A small helical binder faces a mixed chemical problem on this target, a GntR family transcriptional regulator from Pseudomonadota. The site sets greasy methionine, valine and proline side chains among polar serines and positively charged arginine and lysine, so oily surfaces have to meet without stranding the polar groups beside them. All structures and binding effects here are computed estimates, and none has been tested by experiment.

Target sequence: MDASLLSIQPTSAVPIYRQIVDQLRRLASAGQLPAGQTLPSVREVAAFHAINPMTVSKAYSLLEAEGVLVRQRGKGMAVAAQDRSARSPASRLALLEPALQTVAHHARQLELPDEAVLARLRSLLNQESQA

Starting binder: PSLYGQAAILMSLFLFEGDEAAFEELRKVVDRLDDGANEMGRELKKMVKLMAGEPEDENVDEEDYENAFPRALEFLARLSQYVRENEQ

Backbone model:
Amino acid sequence: MDASLLSIQPTSAVPIYRQIVDQLRRLASAGQLPAGQTLPSVREVAAFHAINPMTVSKAYSLLEAEGVLVRQRGKGMAVAAQDRSARSPASRLALLEPALQTVAHHARQLELPDEAVLARLRSLLNQESQA
Amino acid sequence: PSLYGQAAILMSLFLFEGDEAAFEELRKVVDRLDDGANEMGRELKKMVKLMAGEPEDENVDEEDYENAFPRALEFLARLSQYVRENEQ
Repeated sequence: MDASLLSIQPTSAVPIYRQIVDQLRRLASAGQLPAGQTLPSVREVAAFHAINPMTVSKAYSLLEAEGVLVRQRGKGMAVAAQDRSARSPASRLALLEPALQTVAHHARQLELPDEAVLARLRSLLNQESQA
Repeated sequence: PSLYGQAAILMSLFLFEGDEAAFEELRKVVDRLDDGANEMGRELKKMVKLMAGEPEDENVDEEDYENAFPRALEFLARLSQYVRENEQ
């Protein structure tokens, strides 16, 4: 894997370390990063994306604490082995929980009917499945 | 607050909140330290240079970068203790 697996937007309102964490977590949970896969080094990622190496170090450390990454002695960071339950729909759905809570919060603030929000989300999901 | 107290606050904002502006201010605060004065000042300068990707020691390897965040957290705890003990 090389550093181009990440798509970093420095002008986003989302802090860069969070972008890295979220992207790697999603890739690992979807099975697109196989267990044991070695990640690009902290310096490699930082140089490729022109970002602070501490930001990459923070993201990798957070993912290690979550059990998504494991430290390989002398070999850097790698994707942790996950059991079959970690790939279950419920486990993958839990990764969406922060986004779902945000949508629900804003919908409540905008006083949107539940059914309107659900219909729009269903429509968006159908667009992705047809692409 | 002292330069060490300021550094502890700014380092905390950067490490816990991702406050990039706080990190730039931390670099300025550390540049004002007399690093020949004591061991804490020398260690603080060395840590901040590692955090910036500009380590003093050219022998810094990839494991040092991978461990930089947890080491910075451990250092912040020591710096905070130093501030409490020396600046009451």

At the outset, the binder's fourth helix makes most of the contacts. Its E62 and E66 form salt bridges with target R43 and R71, while its Y65 and F69 cover nearby nonpolar surface. Each step mutates the baseline, the best design so far, and is compared with it. Mutations always refer to the binder.

What would you expect if F14E+E66S+A72L were applied to the starting binder?

Result: Expect weaker binding, according to the model. In the first helix, F14 gives up its contact with target M54. S66 trades the salt bridge to target R71 for hydrogen bonds, and L72 leans against target M54. The binder settles in a different position, with its M51 and A68 also leaving that methionine. The loss cannot be assigned to any single mutation.

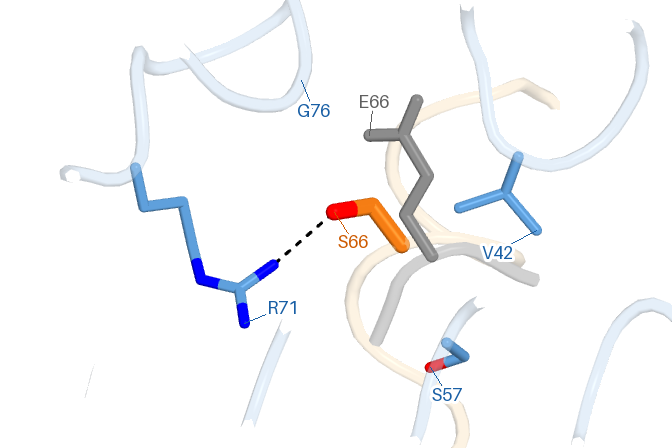
E66S near target V42, S57, R71 and G76, with the old binder overlaid on the new pose, the old side chain gray, the new one orange and target residues blue. Dashes in these pictures mark polar contacts in a single prediction; only those that persist from model to model count as bonds in the text.

Does E17G+Y65F+E66L reduce the binder's affinity for the target?

Result: No, it raises predicted affinity greatly, and this design becomes the baseline. L66 gives up the salt bridge to target R71 but lies against target G76 and M77, while binder E63 takes over the pairing with the arginine. F65 keeps the tyrosine's contacts, and position 17 only grazes the target before and after. Covering nonpolar surface while a neighbor handles the charge is a plausible explanation, though this step cannot separate the mutations.

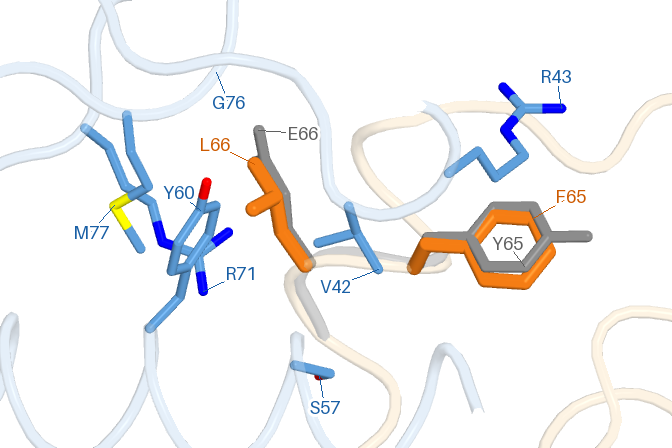
E66L and Y65F near target V42, R43, S57, R71, G76 and M77, with the old binder overlaid on the new pose.

Does the A68Y variant bind the target less or more avidly than the baseline?

Result: About equally avidly, by prediction. This fourth-helix position touches target M54 as either alanine or tyrosine. The ring seems to be accommodated, but neither it nor the backbone hydrogen bonds that appear elsewhere bring a clear benefit, so A68 stays.

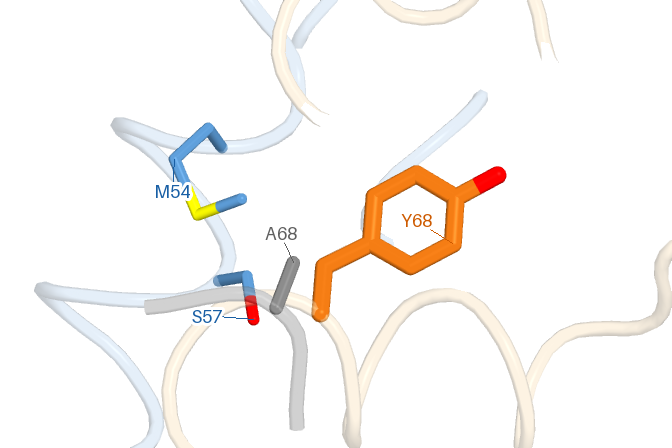
A68Y beside target M54 and S57.

Should I expect A72R to leave binding intact, or change it?

Result: Expect a large change for the worse in the model. A72, in the fourth helix, only brushes target M54, whereas arginine presses against it. Placing a long, charged side chain beside a greasy methionine may cost more than the added contact returns.

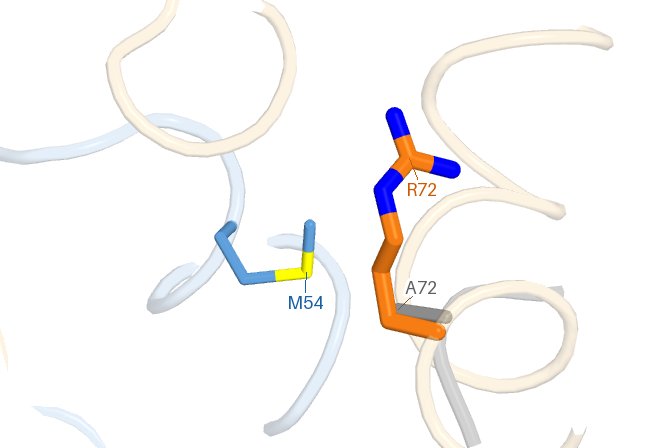
A72R beside target M54.

Would the G53F variant bind the target less well than the baseline?

Result: No, it is predicted to bind about as well. This loop position makes only glancing contact with target P53, with or without the ring. Binder P55 gains contacts with target R43, A46 and A47, while binder L15 and A68 lose theirs with target M54. The changes may offset each other, and the mutation is not kept.

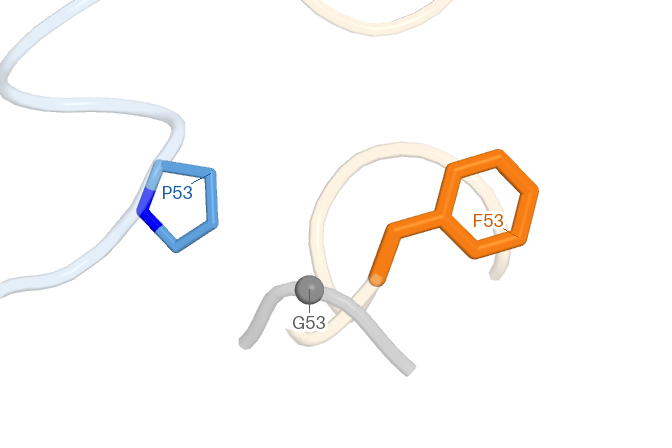
G53F near target P53.

Is binding lost with E62Y?

Result: Yes, modeled binding declines sharply. From the fourth helix, E62 accepts a hydrogen bond from the backbone of target V42 and forms a salt bridge with target R43. Tyrosine does neither, lying instead against target S41, K75 and G76, and the bridge from binder E63 to target R71 also goes. The new contacts apparently cannot replace a well-placed carboxylate.

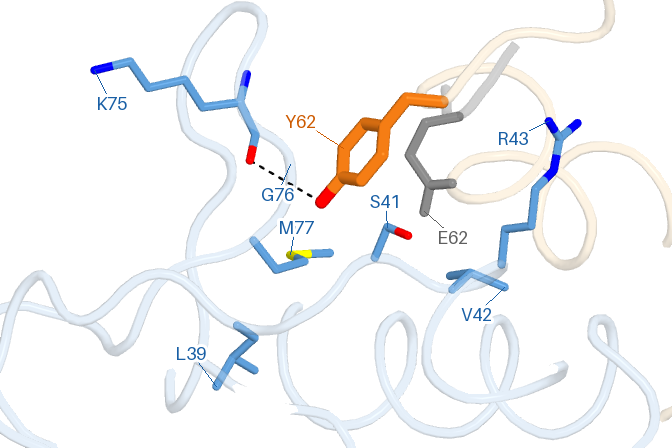
E62Y among target S41, V42, R43, K75 and G76.

What would you expect from L66K?

Result: Expect much weaker predicted binding. Lysine still reaches target G76 and M77, and it adds a hydrogen bond to the backbone of target K75. However, it brings a positive charge close to target R71, which loses its salt bridge with binder E63. Repulsion between like charges is the likely cost.

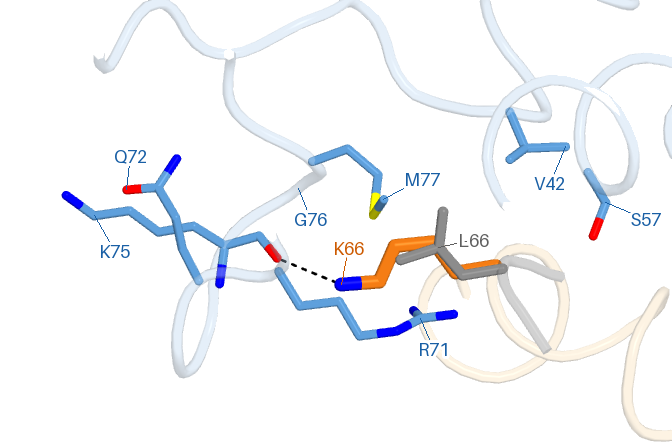
L66K near target R71, K75, G76 and M77.

Does M51V reduce affinity for the target?

Result: Yes, it reduces computed affinity. Both side chains touch target M54 from the binder's third helix, so the contacts offer no clear explanation. The shorter, branched valine may fit less snugly than a flexible methionine, or suit the helix less well.

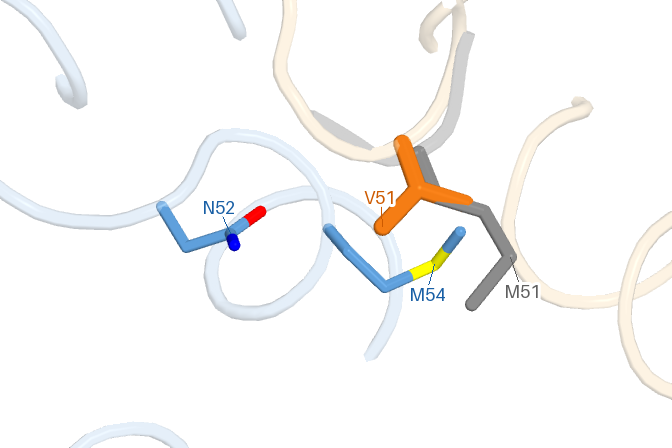
M51V beside target N52 and M54.

Does the L66F+N67P+Q81R variant bind less or more avidly than the baseline?

Result: Far less avidly, the model predicts. F66 keeps contact with target M77 but exchanges target G76 for Y60 and R71. P67 cannot make the asparagine's hydrogen bond to target R71, and the salt bridge from binder E63 disappears too. Position 81 stays clear of the target. Proline may also distort the fourth helix, but the mutations' separate effects are unknown.

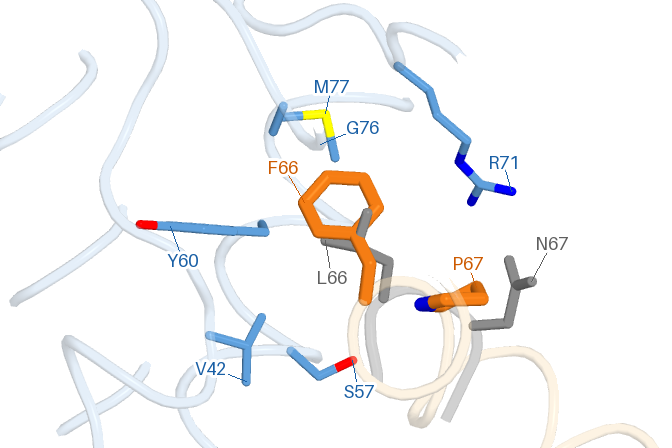
L66F and N67P near target S57, Y60, R71, G76 and M77.

Should I expect F65Y to leave binding intact, or change it?

Result: Expect a change for the better in predicted binding, making this the new baseline. The restored tyrosine covers target V42, R43 and P53 and keeps the backbone hydrogen bond to target S57, just as phenylalanine does. Binder A72 also closes in on target M54. No new bond from the hydroxyl explains the gain, but it suggests that the earlier improvement comes from E17G, E66L or both.

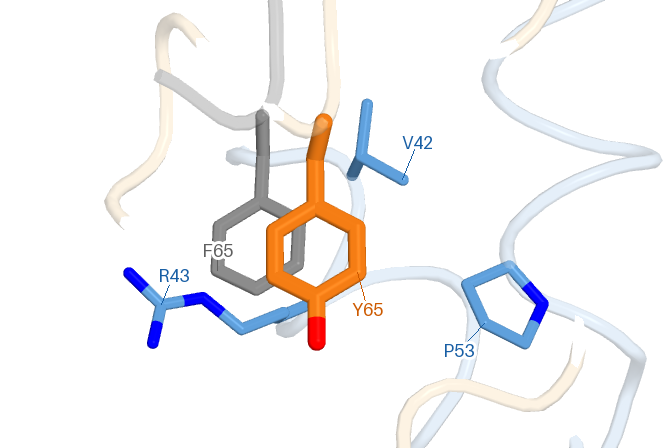
F65Y against target V42, R43 and P53.

Would the D61E+E62L+N67T variant bind less well than the baseline?

Result: Yes, much less well in the model. Loop position 61 loses its faint contact with target R43. L62 touches target S41 and G76 but cannot hydrogen-bond to the backbone of target V42. T67 drops the hydrogen bond to target R71, which also loses its bonds to binder E63 and L66. The damage at position 62 echoes E62Y, although any of these mutations could contribute.

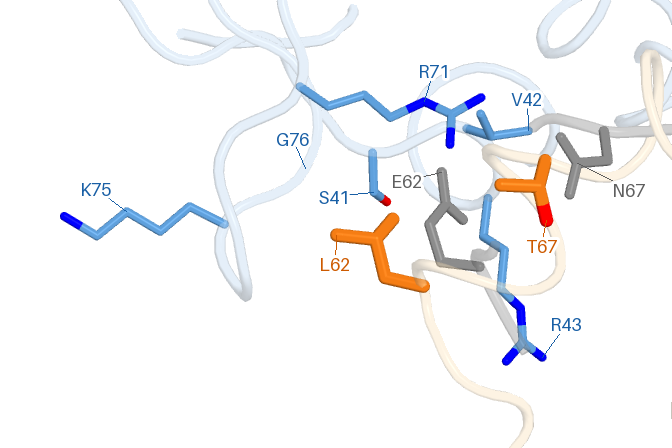
E62L and N67T near target S41, V42, R43, R71 and G76.

Is binding lost with L66E?

Result: Yes, predicted binding falls steeply. Restoring the original glutamate removes the contacts with target G76 and M77 without recovering its salt bridge to target R71. The binder repositions, and its F14, L15 and E20 lose contacts with target N52, M54 and I16, respectively. Because this reversal stands alone, it supports leucine as an important part of the earlier gain, probably through its fit against nonpolar surface.

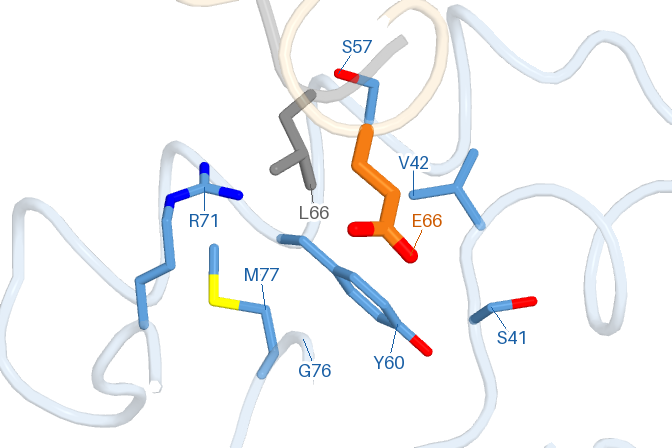
L66E near target V42, S57, R71, G76 and M77.

What would you expect if G53V were applied to the baseline?

Result: Expect a large drop in modeled binding. Like glycine, valine only skims target P53. Farther away, binder E20 loses its hold on target I16 and T55, and binder F23 leaves target N52. Size alone is a poor explanation, since phenylalanine is tolerated here on the previous baseline. Valine's branching next to the backbone may restrict the shape of the loop.

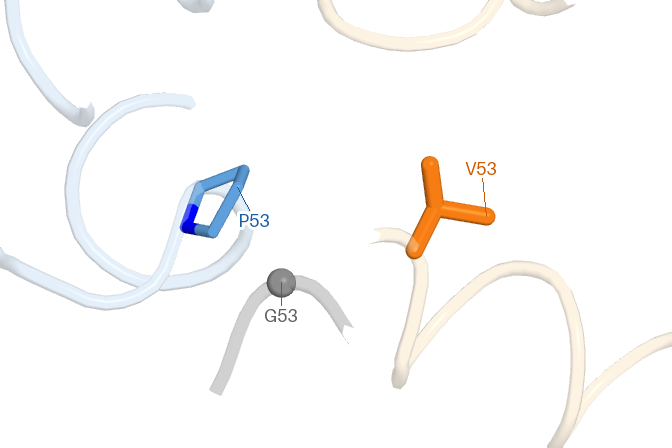
G53V near target P53.

Does F69T reduce affinity for the target?

Result: Yes, it reduces predicted affinity greatly. The fourth-helix phenylalanine spans target M54, S57, K58 and L95. Threonine hydrogen-bonds to target S57 and the backbone of target K58, but keeps close packing only with that lysine. Binder L15 and A72 also come away from target M54. Small polar contacts appear to be a poor exchange for the ring's broad coverage.

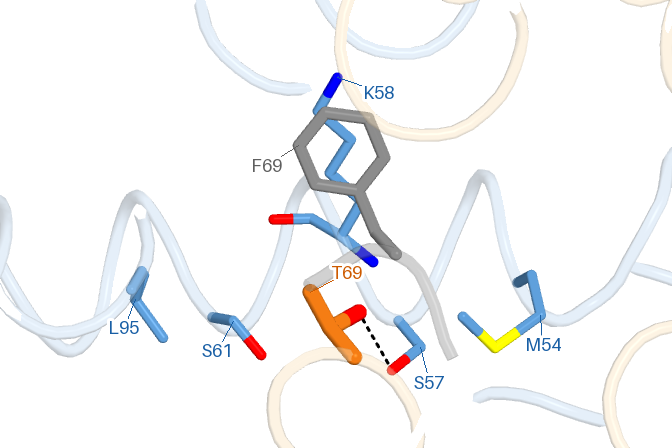
F69T among target M54, S57, K58, S61 and L95.

Does the N59D variant bind less or more avidly than the baseline?

Result: The prediction is about equally avidly. Neither residue at this loop position makes lasting contact with the target, so the added negative charge has no evident partner. The baseline keeps N59.

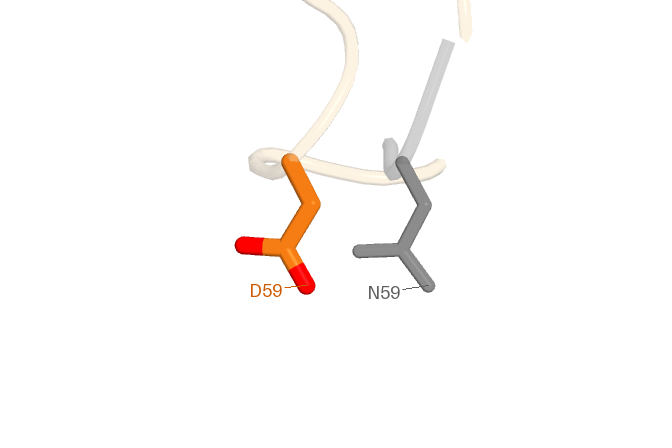
N59D, with no target residue close enough to be drawn.

Should I expect A72F to leave binding intact, or change it?

Result: Expect a change for the worse in computed binding. Alanine already touches target M54 in this baseline, and phenylalanine finds no additional partner. Since arginine also fares poorly here, as does the combination containing leucine, limited room is a more consistent explanation than charge alone.

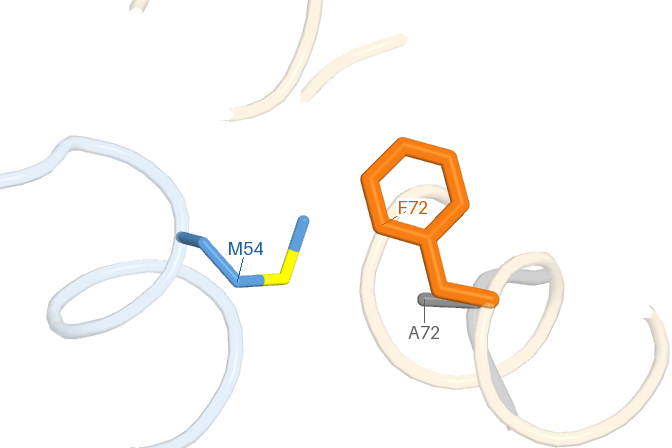
A72F beside target M54.

Would the L50F variant bind less well than the baseline?

Result: No, it is predicted to bind better, and it becomes the baseline. Neither residue at this third-helix position makes sustained contact with the target. Elsewhere, binder E62 regains a salt bridge with target R43 while packing less against target V42, and binder L15 and A72 ease away from target M54. The effect seems indirect, perhaps through the way the binder's helices sit together.

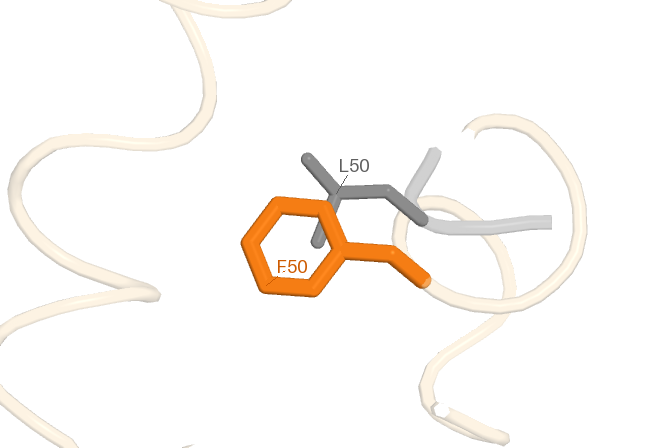
L50F, with no target residue near enough to be shown.

That last baseline is the best design overall. It differs from the start by E17G+L50F+E66L, is predicted to bind far better, and has an interface that is modeled with confidence.

Final binder: PSLYGQAAILMSLFLFGGDEAAFEELRKVVDRLDDGANEMGRELKKMVKFMAGEPEDENVDEEDYLNAFPRALEFLARLSQYVRENEQ

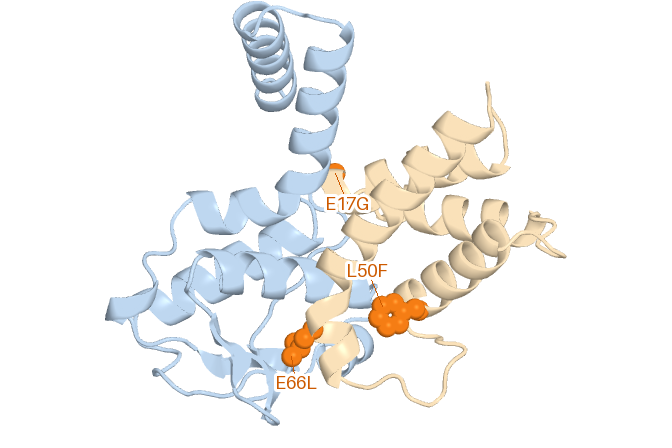
The whole final complex, with the target pale blue, the binder pale orange and side chains that differ from the start as orange spheres.

For this target, the predictions favor an interface carried by the binder's fourth helix. Position 62 wants glutamate, to engage target R43 and the backbone of V42. Position 65 does better with tyrosine than phenylalanine over target V42, R43 and P53. Position 66 favors leucine against target G76 and M77, and position 69 a broad ring across target M54, S57 and K58. Binder N67 hydrogen-bonds to target R71, though it is never changed alone.

Around target M54, the models favor methionine at binder position 51 and a small alanine at 72, with binder F14 and A68 adding contact. Phenylalanine at 50 appears to help from outside the interface, while the contribution of glycine at 17 remains unresolved. The predictions argue against either charge at 66, loss of the carboxylate at 62, a small polar residue at 69, bulk at 72, and valine at 51 or 53.